Student: What surface of the target does the binder cover?

Tutor: A patch of strands, a neighbouring helix and the N-terminal loop of a DUF5655 domain-containing protein from unclassified Methanosarcinales. The structures and every binding outcome here are computed, not measured.

Student: The binder is a nanobody, and both chains are numbered sequentially.

Target: MKESSIVDSIISMDSDALGDFYRLKIQACLINGWKLHVWEHATPKFQRYAYHVSKGTQLVIRWDNAPHHRQVNTFPHHKHVKEDILASKEMSIEDILEELEKMIQGGSS

Starting nanobody: EVQLVESGGGVVQPGGSLRLSCVASRIDVRRSLMAWYRQTPGNQRDWLATILRSGLKFYADSVKGRFTVSRDNAKNTVYLQMNSLRPEDTALYYCRDEMHSYWGQGTLVTVSS

Modelled complex:
Amino acid sequence: MKESSIVDSIISMDSDALGDFYRLKIQACLINGWKLHVWEHATPKFQRYAYHVSKGTQLVIRWDNAPHHRQVNTFPHHKHVKEDILASKEMSIEDILEELEKMIQGGSS
Amino acid sequence: EVQLVESGGGVVQPGGSLRLSCVASRIDVRRSLMAWYRQTPGNQRDWLATILRSGLKFYADSVKGRFTVSRDNAKNTVYLQMNSLRPEDTALYYCRDEMHSYWGQGTLVTVSS
């Protein structure tokens, strides 16, 4: 059974569901001091997510599918790296943790 | 209607272990986020552990290293293995289906010295 190697602690875990509505909020500290905020909202008709990683107040990376960036080929899915908005496939919590592991543990090579 | 039935609670000495079970019906535990909570009288329910659809697990700091959540898909059952139990772990323990907001009835764990 797998646990994430980069999550140091879970600050909060909150979820709610009523009828077909579902939301999830997670706040976590990563082993290198970064903060991860997870936000997911789902209904039968749509799914929205935002995964925000910061170092202090500074954005490191954010993946989301808010429909504000029609210019990316992967619309509405995209990621924010510093000031850039880049293409990204649809992401899950598991996907972003895998990517963050590469950034945190593999970035020194 | 979804039904979650917890079991395995009981009385144990400090340092002891218990394994709680949560048997689900009318949902597939693989397709939801399954979690454990506990509650003492007069307090809110405290989140303890969650197992995601993928099998990835998260824990509250208060139980990390001592408790393990797991899932047996063939039995449609979620487990909470509780080790190194302390008197402050005394509580009513609940299983929850996070994506549908269903709760079990709870199973009582008492850790007494």
């Amino acid at each position: 059974m797998k646990e994430s190697s980069i999550v140091d602690s879970i600050i909060s875990m909150d979820s709610d569901a009523l009828g077909d509505f579902y939301r999830l909020k997670i706040q976590a500290c990563l082993i290198n001091g970064w903060k991860l905020h997870v936000w997911e909202h789902a209904t039968p008709k749509f799914q929205r997510y935002a995964y925000h990683v910061s170092k202090g107040t500074q954005l490191v990376i954010r993946w989301d599918n808010a429909p504000h960036h029609r210019q990316v080929n992967t619309f509405p899915h995209h990621k924010h790296v510093k000031e850039d908005i880049l293409a990204s496939k649809e992401m899950s919590i598991e996907d972003i943790l895998e990517e963050l592991e590469k950034m945190i543990q593999g970035g020194s090579s | 209607e979804v039904q979650l039935v917890e079991s395995g609670g009981g009385v144990v000495q400090p340092g002891g272990s218990l394994r709680l079970s949560c048997v689900a019906s009318r949902i597939d535990v693989r397709r939801s986020l399954m979690a454990w909570y506990r509650q003492t009288p007069g307090n809110q329910r405290d989140w303890l552990a969650t197992i995601l659809r993928s099998g990835l697990k998260f824990y509250a700091d208060s139980v990390k290293g001592r408790f393990t959540v797991s899932r047996d898909n063939a039995k449609n059952t979620v487990y909470l293995q509780m080790n190194s139990l302390r008197p402050e772990d005394t509580a009513l323990y609940y299983c929850r289906d996070e994506m549908h907001s269903y709760w079990g009835q709870g199973t009582l764990v008492t850790v007494s010295s």

What does Glu98→Trp do in the nanobody's CDR3?

Tutor: It is predicted to weaken binding sharply. Glu98 lies against the target's Ser15 and hydrogen-bonds to it, whereas the variant has no reliable placement. The large ring may not fit.

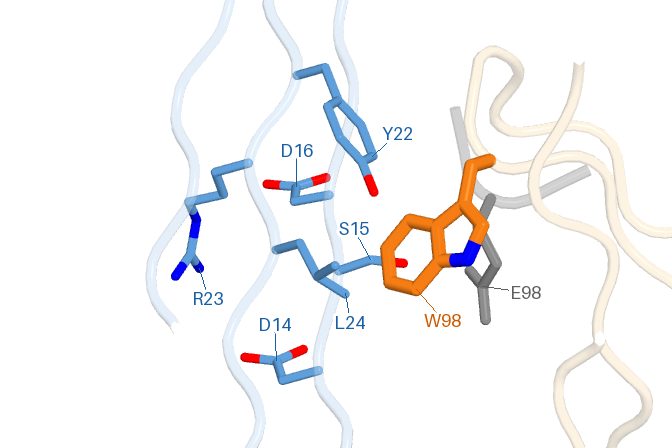
Glu98→Trp overlaid on the earlier pose near target Ser15, with the old side chain gray, the new one orange and target residues blue. In every panel, a dashed line is a polar contact in that particular model; the text goes by what most predictions agree on, which may be fewer bonds.

Student: And Arg96→Ser/Glu98→Phe?

Tutor: Predicted binding is much weaker, and the docking is uncertain. Both CDR3 residues meet the target's Ser15 in the starting design, Arg96 only lightly. Either mutation could be responsible.

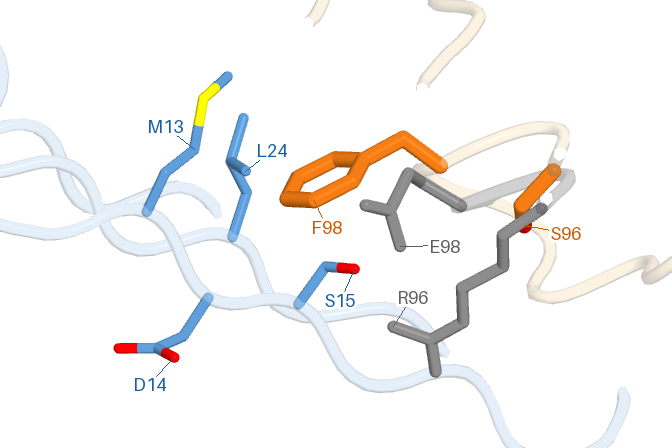
Arg96→Ser/Glu98→Phe near target Met13 and Ser15.

Student: What about Ser54→Asp in CDR2?

Tutor: Predicted binding hardly changes. Ser54 hydrogen-bonds to the target's helical Glu94, while aspartate puts a like charge beside it. New contacts from the binder's Leu52 and Arg53 to Glu94 may offset the repulsion. The starting design remains the current lead.

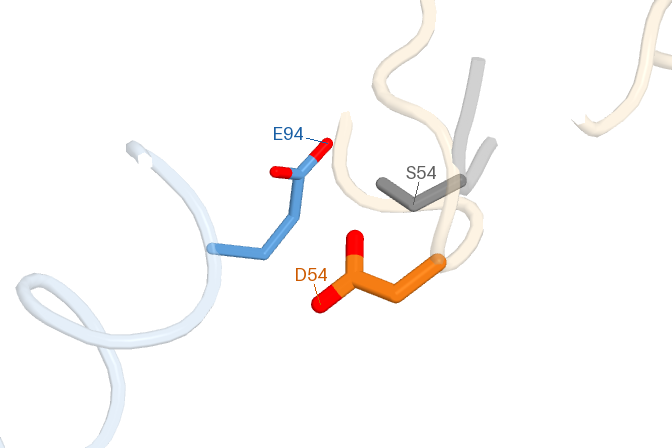
Ser54→Asp beside target Glu94.

Student: How does Leu33→Trp fare in CDR1?

Tutor: It is predicted to weaken binding greatly. Leu33 rests on the target's Leu24, but with tryptophan no dependable complex emerges. Though also hydrophobic, it may be too bulky.

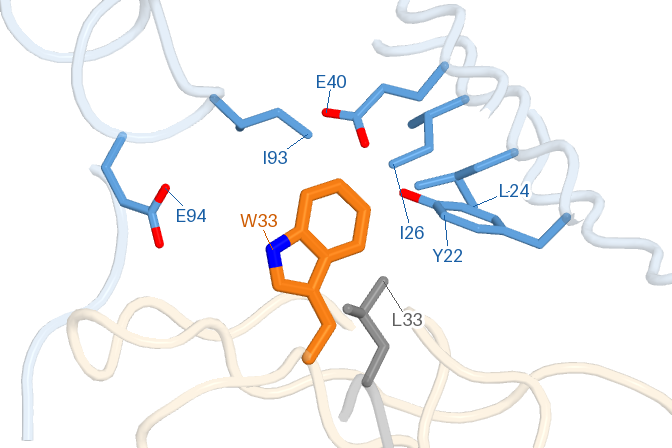
Leu33→Trp near target Tyr22 and Leu24.

Student: And Glu98→His?

Tutor: That is predicted to weaken binding, though less than tryptophan. The placement is doubtful, so nothing clearly replaces the hydrogen bond to the target's Ser15. Even a smaller, polar ring seems ill suited.

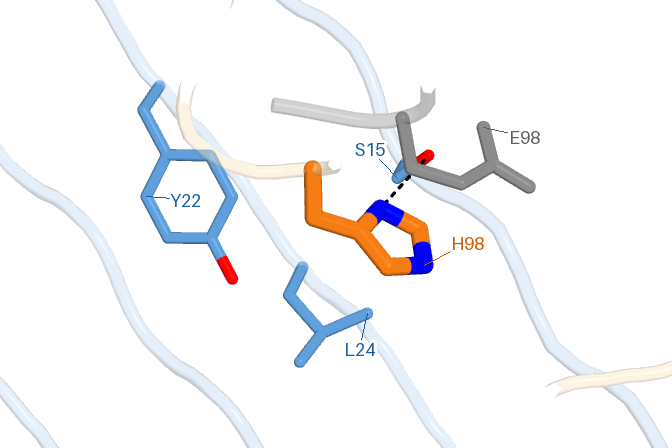
Glu98→His near target Ser15.

Student: What happens with Leu52→Val/Gly55→Arg in CDR2?

Tutor: A large weakening is predicted, with no trustworthy pose. Leu52 grazes the target's Ile93 and Glu94, and Gly55 grazes its Lys2. Valine might lack reach, or arginine might strain the turn, but the pair cannot be separated.

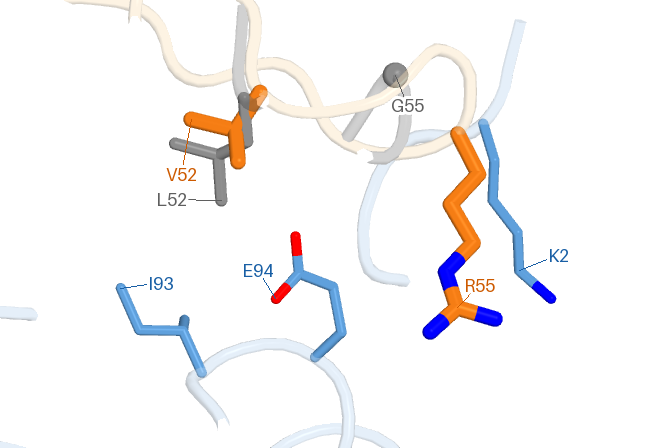
Leu52→Val/Gly55→Arg overlaid on the earlier pose near target Lys2, Ile93 and Glu94.

Student: And His100→Phe/Ser101→Phe in CDR3?

Tutor: Together they are predicted to weaken binding severely. Ser101 sits against the target's Ala17, which His100 only brushes. The variant cannot be placed with confidence, perhaps because two phenyl rings crowd this edge.

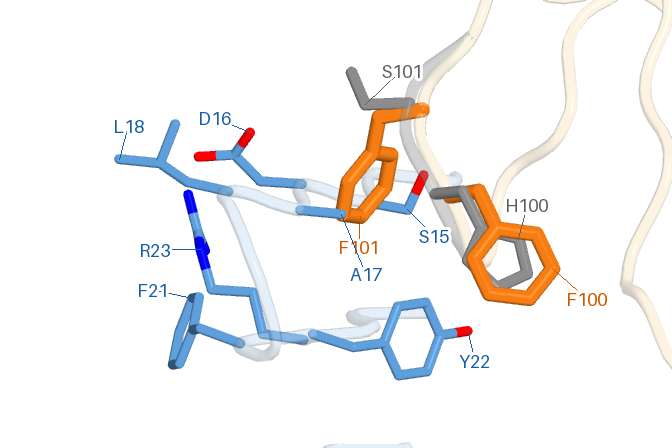
His100→Phe/Ser101→Phe overlaid on the earlier pose around target Ala17.

Student: What does Lys57→Thr do in CDR2?

Tutor: It is predicted to strengthen binding and becomes the current lead. Lys57 pairs backbone to backbone with the target's Lys2 and leans on Glu3. Threonine gives up Glu3 but keeps the pairing and adds a hydrogen bond to the Lys2 backbone. The binder's Gly55 also pairs with Lys2. Threonine favors extended backbones, which probably helps.

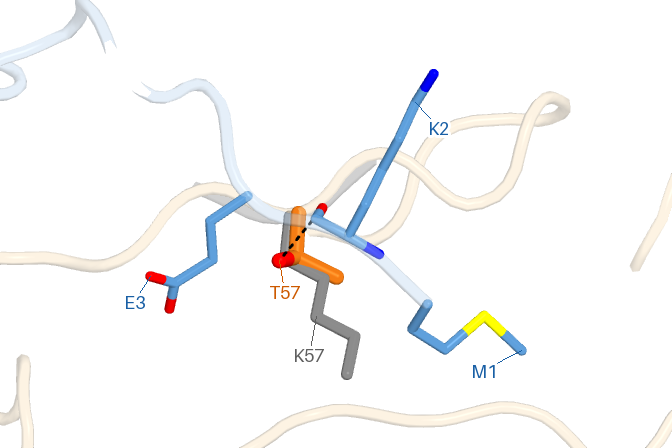
Lys57→Thr beside target Met1, Lys2 and Glu3.

Student: With Thr57 in place, what about Leu52→Thr/Phe58→Leu?

Tutor: This variant is predicted to weaken binding. Leu52 rests on the target's Ile93, while threonine makes no lasting contact. Phe58 covers the target's Ile10, Met13 and Leu97, while leucine just skims Ile10 and Ile26. Shrinking both probably leaves this hydrophobic patch underfilled.

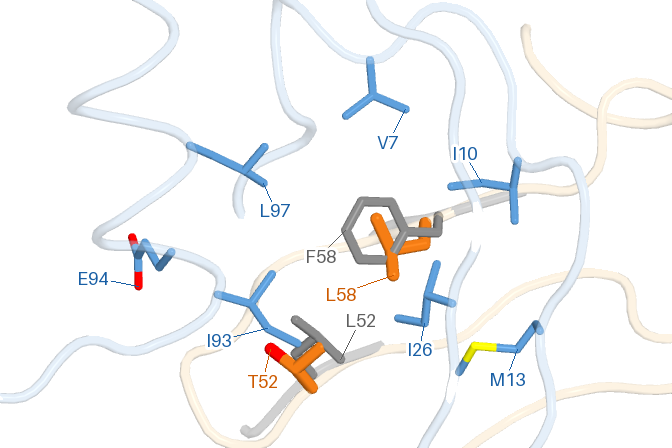
Leu52→Thr/Phe58→Leu near target Ile10, Met13, Ile26 and Ile93.

Student: And Ser54→Gly?

Tutor: Stronger binding is predicted, so Gly54 joins the current lead. The hydrogen bond to the target's Glu94 now comes from the backbone, and the binder's Leu52 gains contact with Glu94. Glycine may let the turn settle closer to the helix.

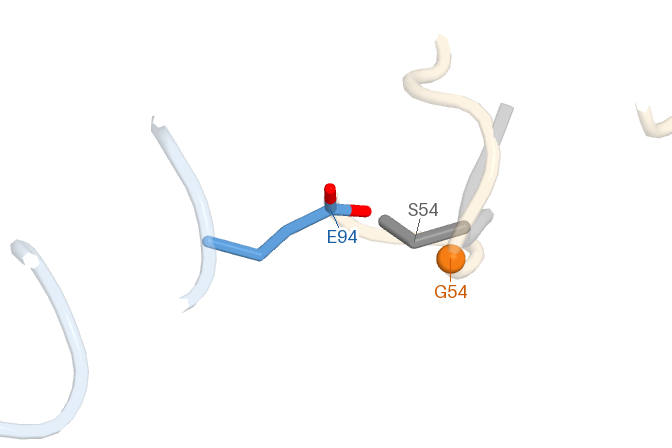
Ser54→Gly beside target Glu94.

Student: How about Leu33→Phe/Leu56→Asn?

Tutor: They are predicted to weaken binding substantially. Phe33 presses on the target's Leu24, which Leu33 only grazes in the current lead. But CDR2's Leu56 spans the target's Lys2, Glu3, Ser4 and Glu94, whereas asparagine meets only Glu94 and Leu97. The binder's Phe58 also loses Ile93. Reduced contact with the N-terminal loop is a plausible cause, though the ring may contribute.

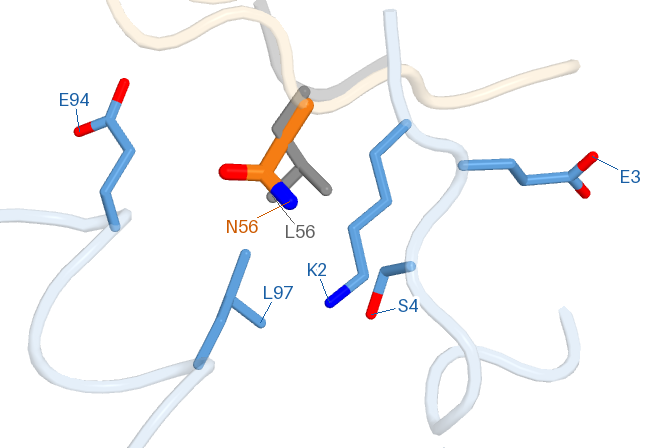
Leu56→Asn, one of the two mutations, near target Lys2, Glu3, Ser4, Glu94 and Leu97.

Student: And Gly54→Val/Leu56→Ile?

Tutor: Predicted binding weakens drastically, leaving no credible pose. In the current lead both positions meet the target's Glu94, and Leu56 also bridges to its N-terminal loop. Side chains that branch next to the backbone may distort this turn, although neither is tested alone.

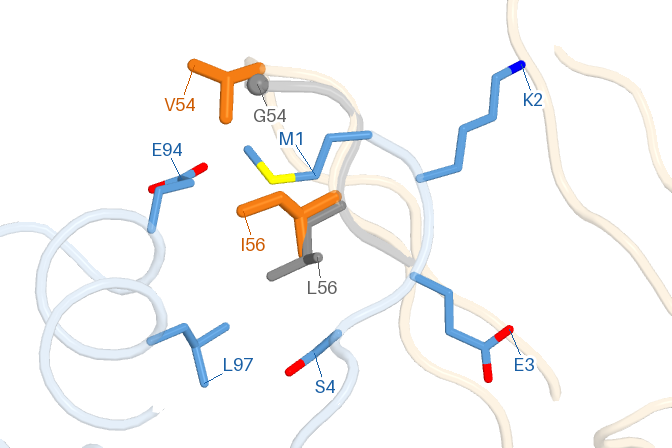
Gly54→Val/Leu56→Ile near target Lys2, Glu3, Ser4 and Glu94.

Student: What does Leu33→Ile/Glu98→Leu give?

Tutor: The pair is predicted to strengthen binding, and both enter the current lead. Ile33 lightly touches the target's Leu24 and no longer Tyr22. Leu98 still lies against the target's Ser15, without glutamate's hydrogen bond, so that bond appears dispensable. The contacts don't explain the gain, and neither mutation can take the credit alone.

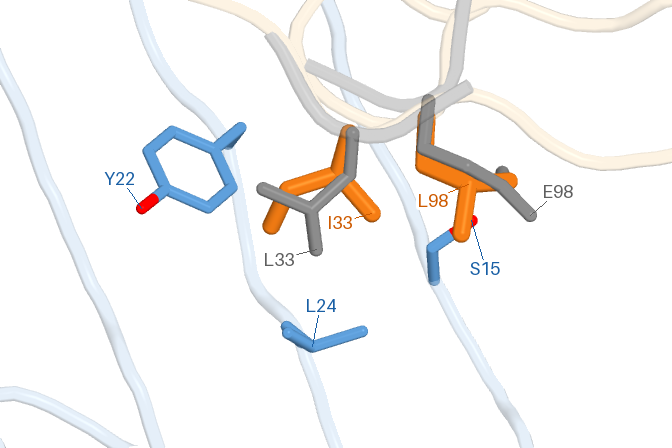
Leu33→Ile/Glu98→Leu near target Ser15, Tyr22 and Leu24.

Student: And Leu52→Met/Phe58→Leu?

Tutor: This is predicted to strengthen binding and takes over as the current lead. Position 52 keeps the target's Ile93 and trades Glu94 for Ile26. Position 58 keeps Ile10 and Met13 but releases Leu97. The binder's Gly55 and Leu56 gain backbone hydrogen bonds to Glu94, and Leu56 exchanges Glu3 for Ile93. Long, flexible methionine may fill space that threonine leaves empty alongside Leu58, though other positions also differ between those variants.

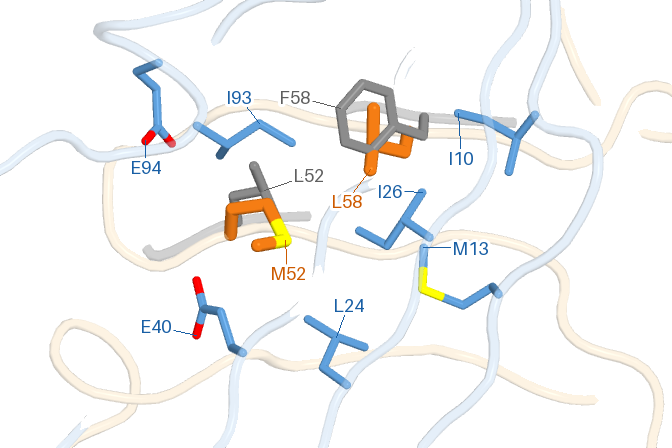
Leu52→Met/Phe58→Leu near target Ile10, Met13, Ile26 and Ile93.

Student: What about Leu58→Ile?

Tutor: It is predicted to leave binding about the same, so Leu58 stays. Isoleucine keeps the target's Ile10 and swaps Met13 for Ile26, while the binder's Leu98 picks up Met13. The patch seems to accept either shape.

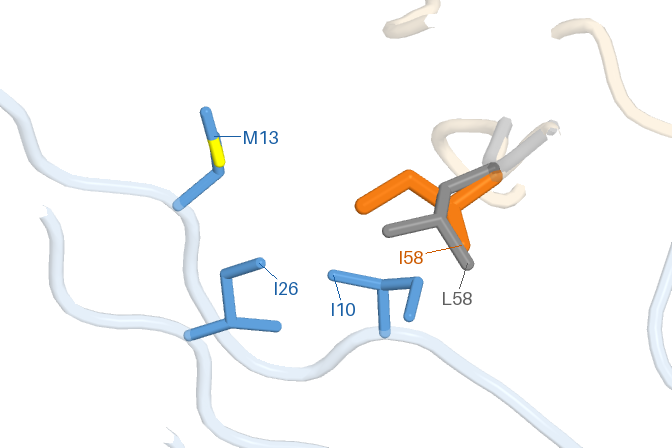
Leu58→Ile near target Ile10, Met13 and Ile26.

Student: And Arg30→Ser in CDR1?

Tutor: No real change in binding is predicted. Neither residue makes a persistent target contact, which likely explains it, although the binder's Arg53 gains a hydrogen bond to the target's Tyr22. The current lead keeps Arg30.

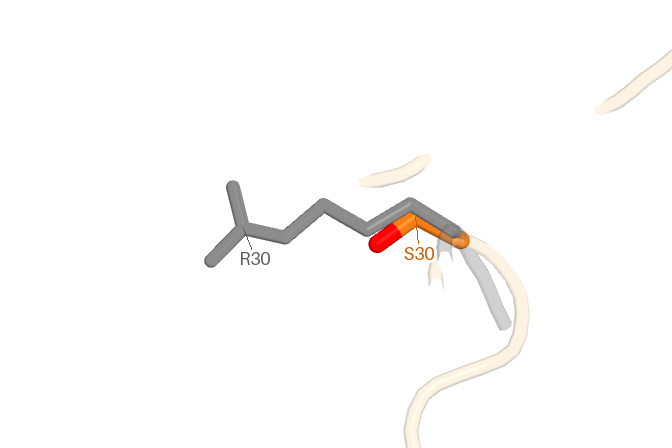
Arg30→Ser, with no target residue close enough to draw.

Student: How does His100→Gly do?

Tutor: Predicted binding is essentially unchanged, and His100 stays. Both residues merely brush the target's Ala17, so the side chain seems to contribute little.

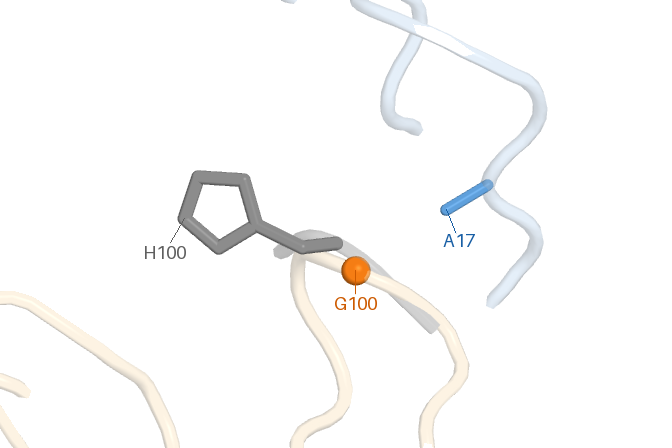
His100→Gly beside target Ala17.

Student: Which design comes out best?

Tutor: The one carrying Leu33→Ile/Leu52→Met/Ser54→Gly/Lys57→Thr/Phe58→Leu/Glu98→Leu. It is predicted to bind far more strongly than the start, with a confidently modelled interface.

Its sequence is: EVQLVESGGGVVQPGGSLRLSCVASRIDVRRSIMAWYRQTPGNQRDWLATIMRGGLTLYADSVKGRFTVSRDNAKNTVYLQMNSLRPEDTALYYCRDLMHSYWGQGTLVTVSS

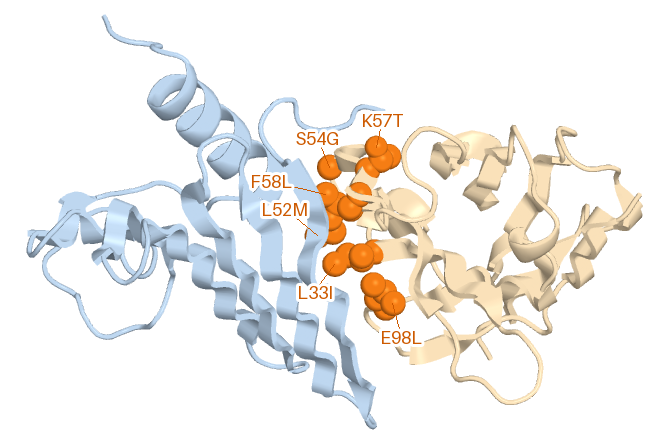
The final complex, with the target pale blue, the binder pale orange and the side chains that differ from the start as orange spheres.

Student: So what does this target want from a binder?

Tutor: The predictions favor an interface centered on CDR2. Hydrophobic side chains cover the target's nonpolar patch: framework Trp47 and Leu58 on Ile10 and Met13, Met52 on Ile26 and Ile93, and Leu56 on Ile93 and Leu97. Isoleucine also serves at 58.

Around that patch, they favor backbone hydrogen bonds, from the binder's Gly54, Gly55 and Leu56 to the target's Glu94, and from Thr57 to its Lys2. The binder's Arg53 and Lys64 form salt bridges with the target's Glu40 and Glu3, though neither is tested by mutation. In CDR3, Leu98, Met99 and Ser101 rest on the target's Ser15, Tyr22 and Ala17, and modest aliphatic side chains at 33 and 98 work as a pair.

The predictions disfavor rings at binder positions 33 and 98, and paired phenylalanines at 100 and 101. Valine or threonine at 52, valine at 54, arginine at 55, and asparagine or isoleucine at 56 also look risky, though each appears only alongside another mutation.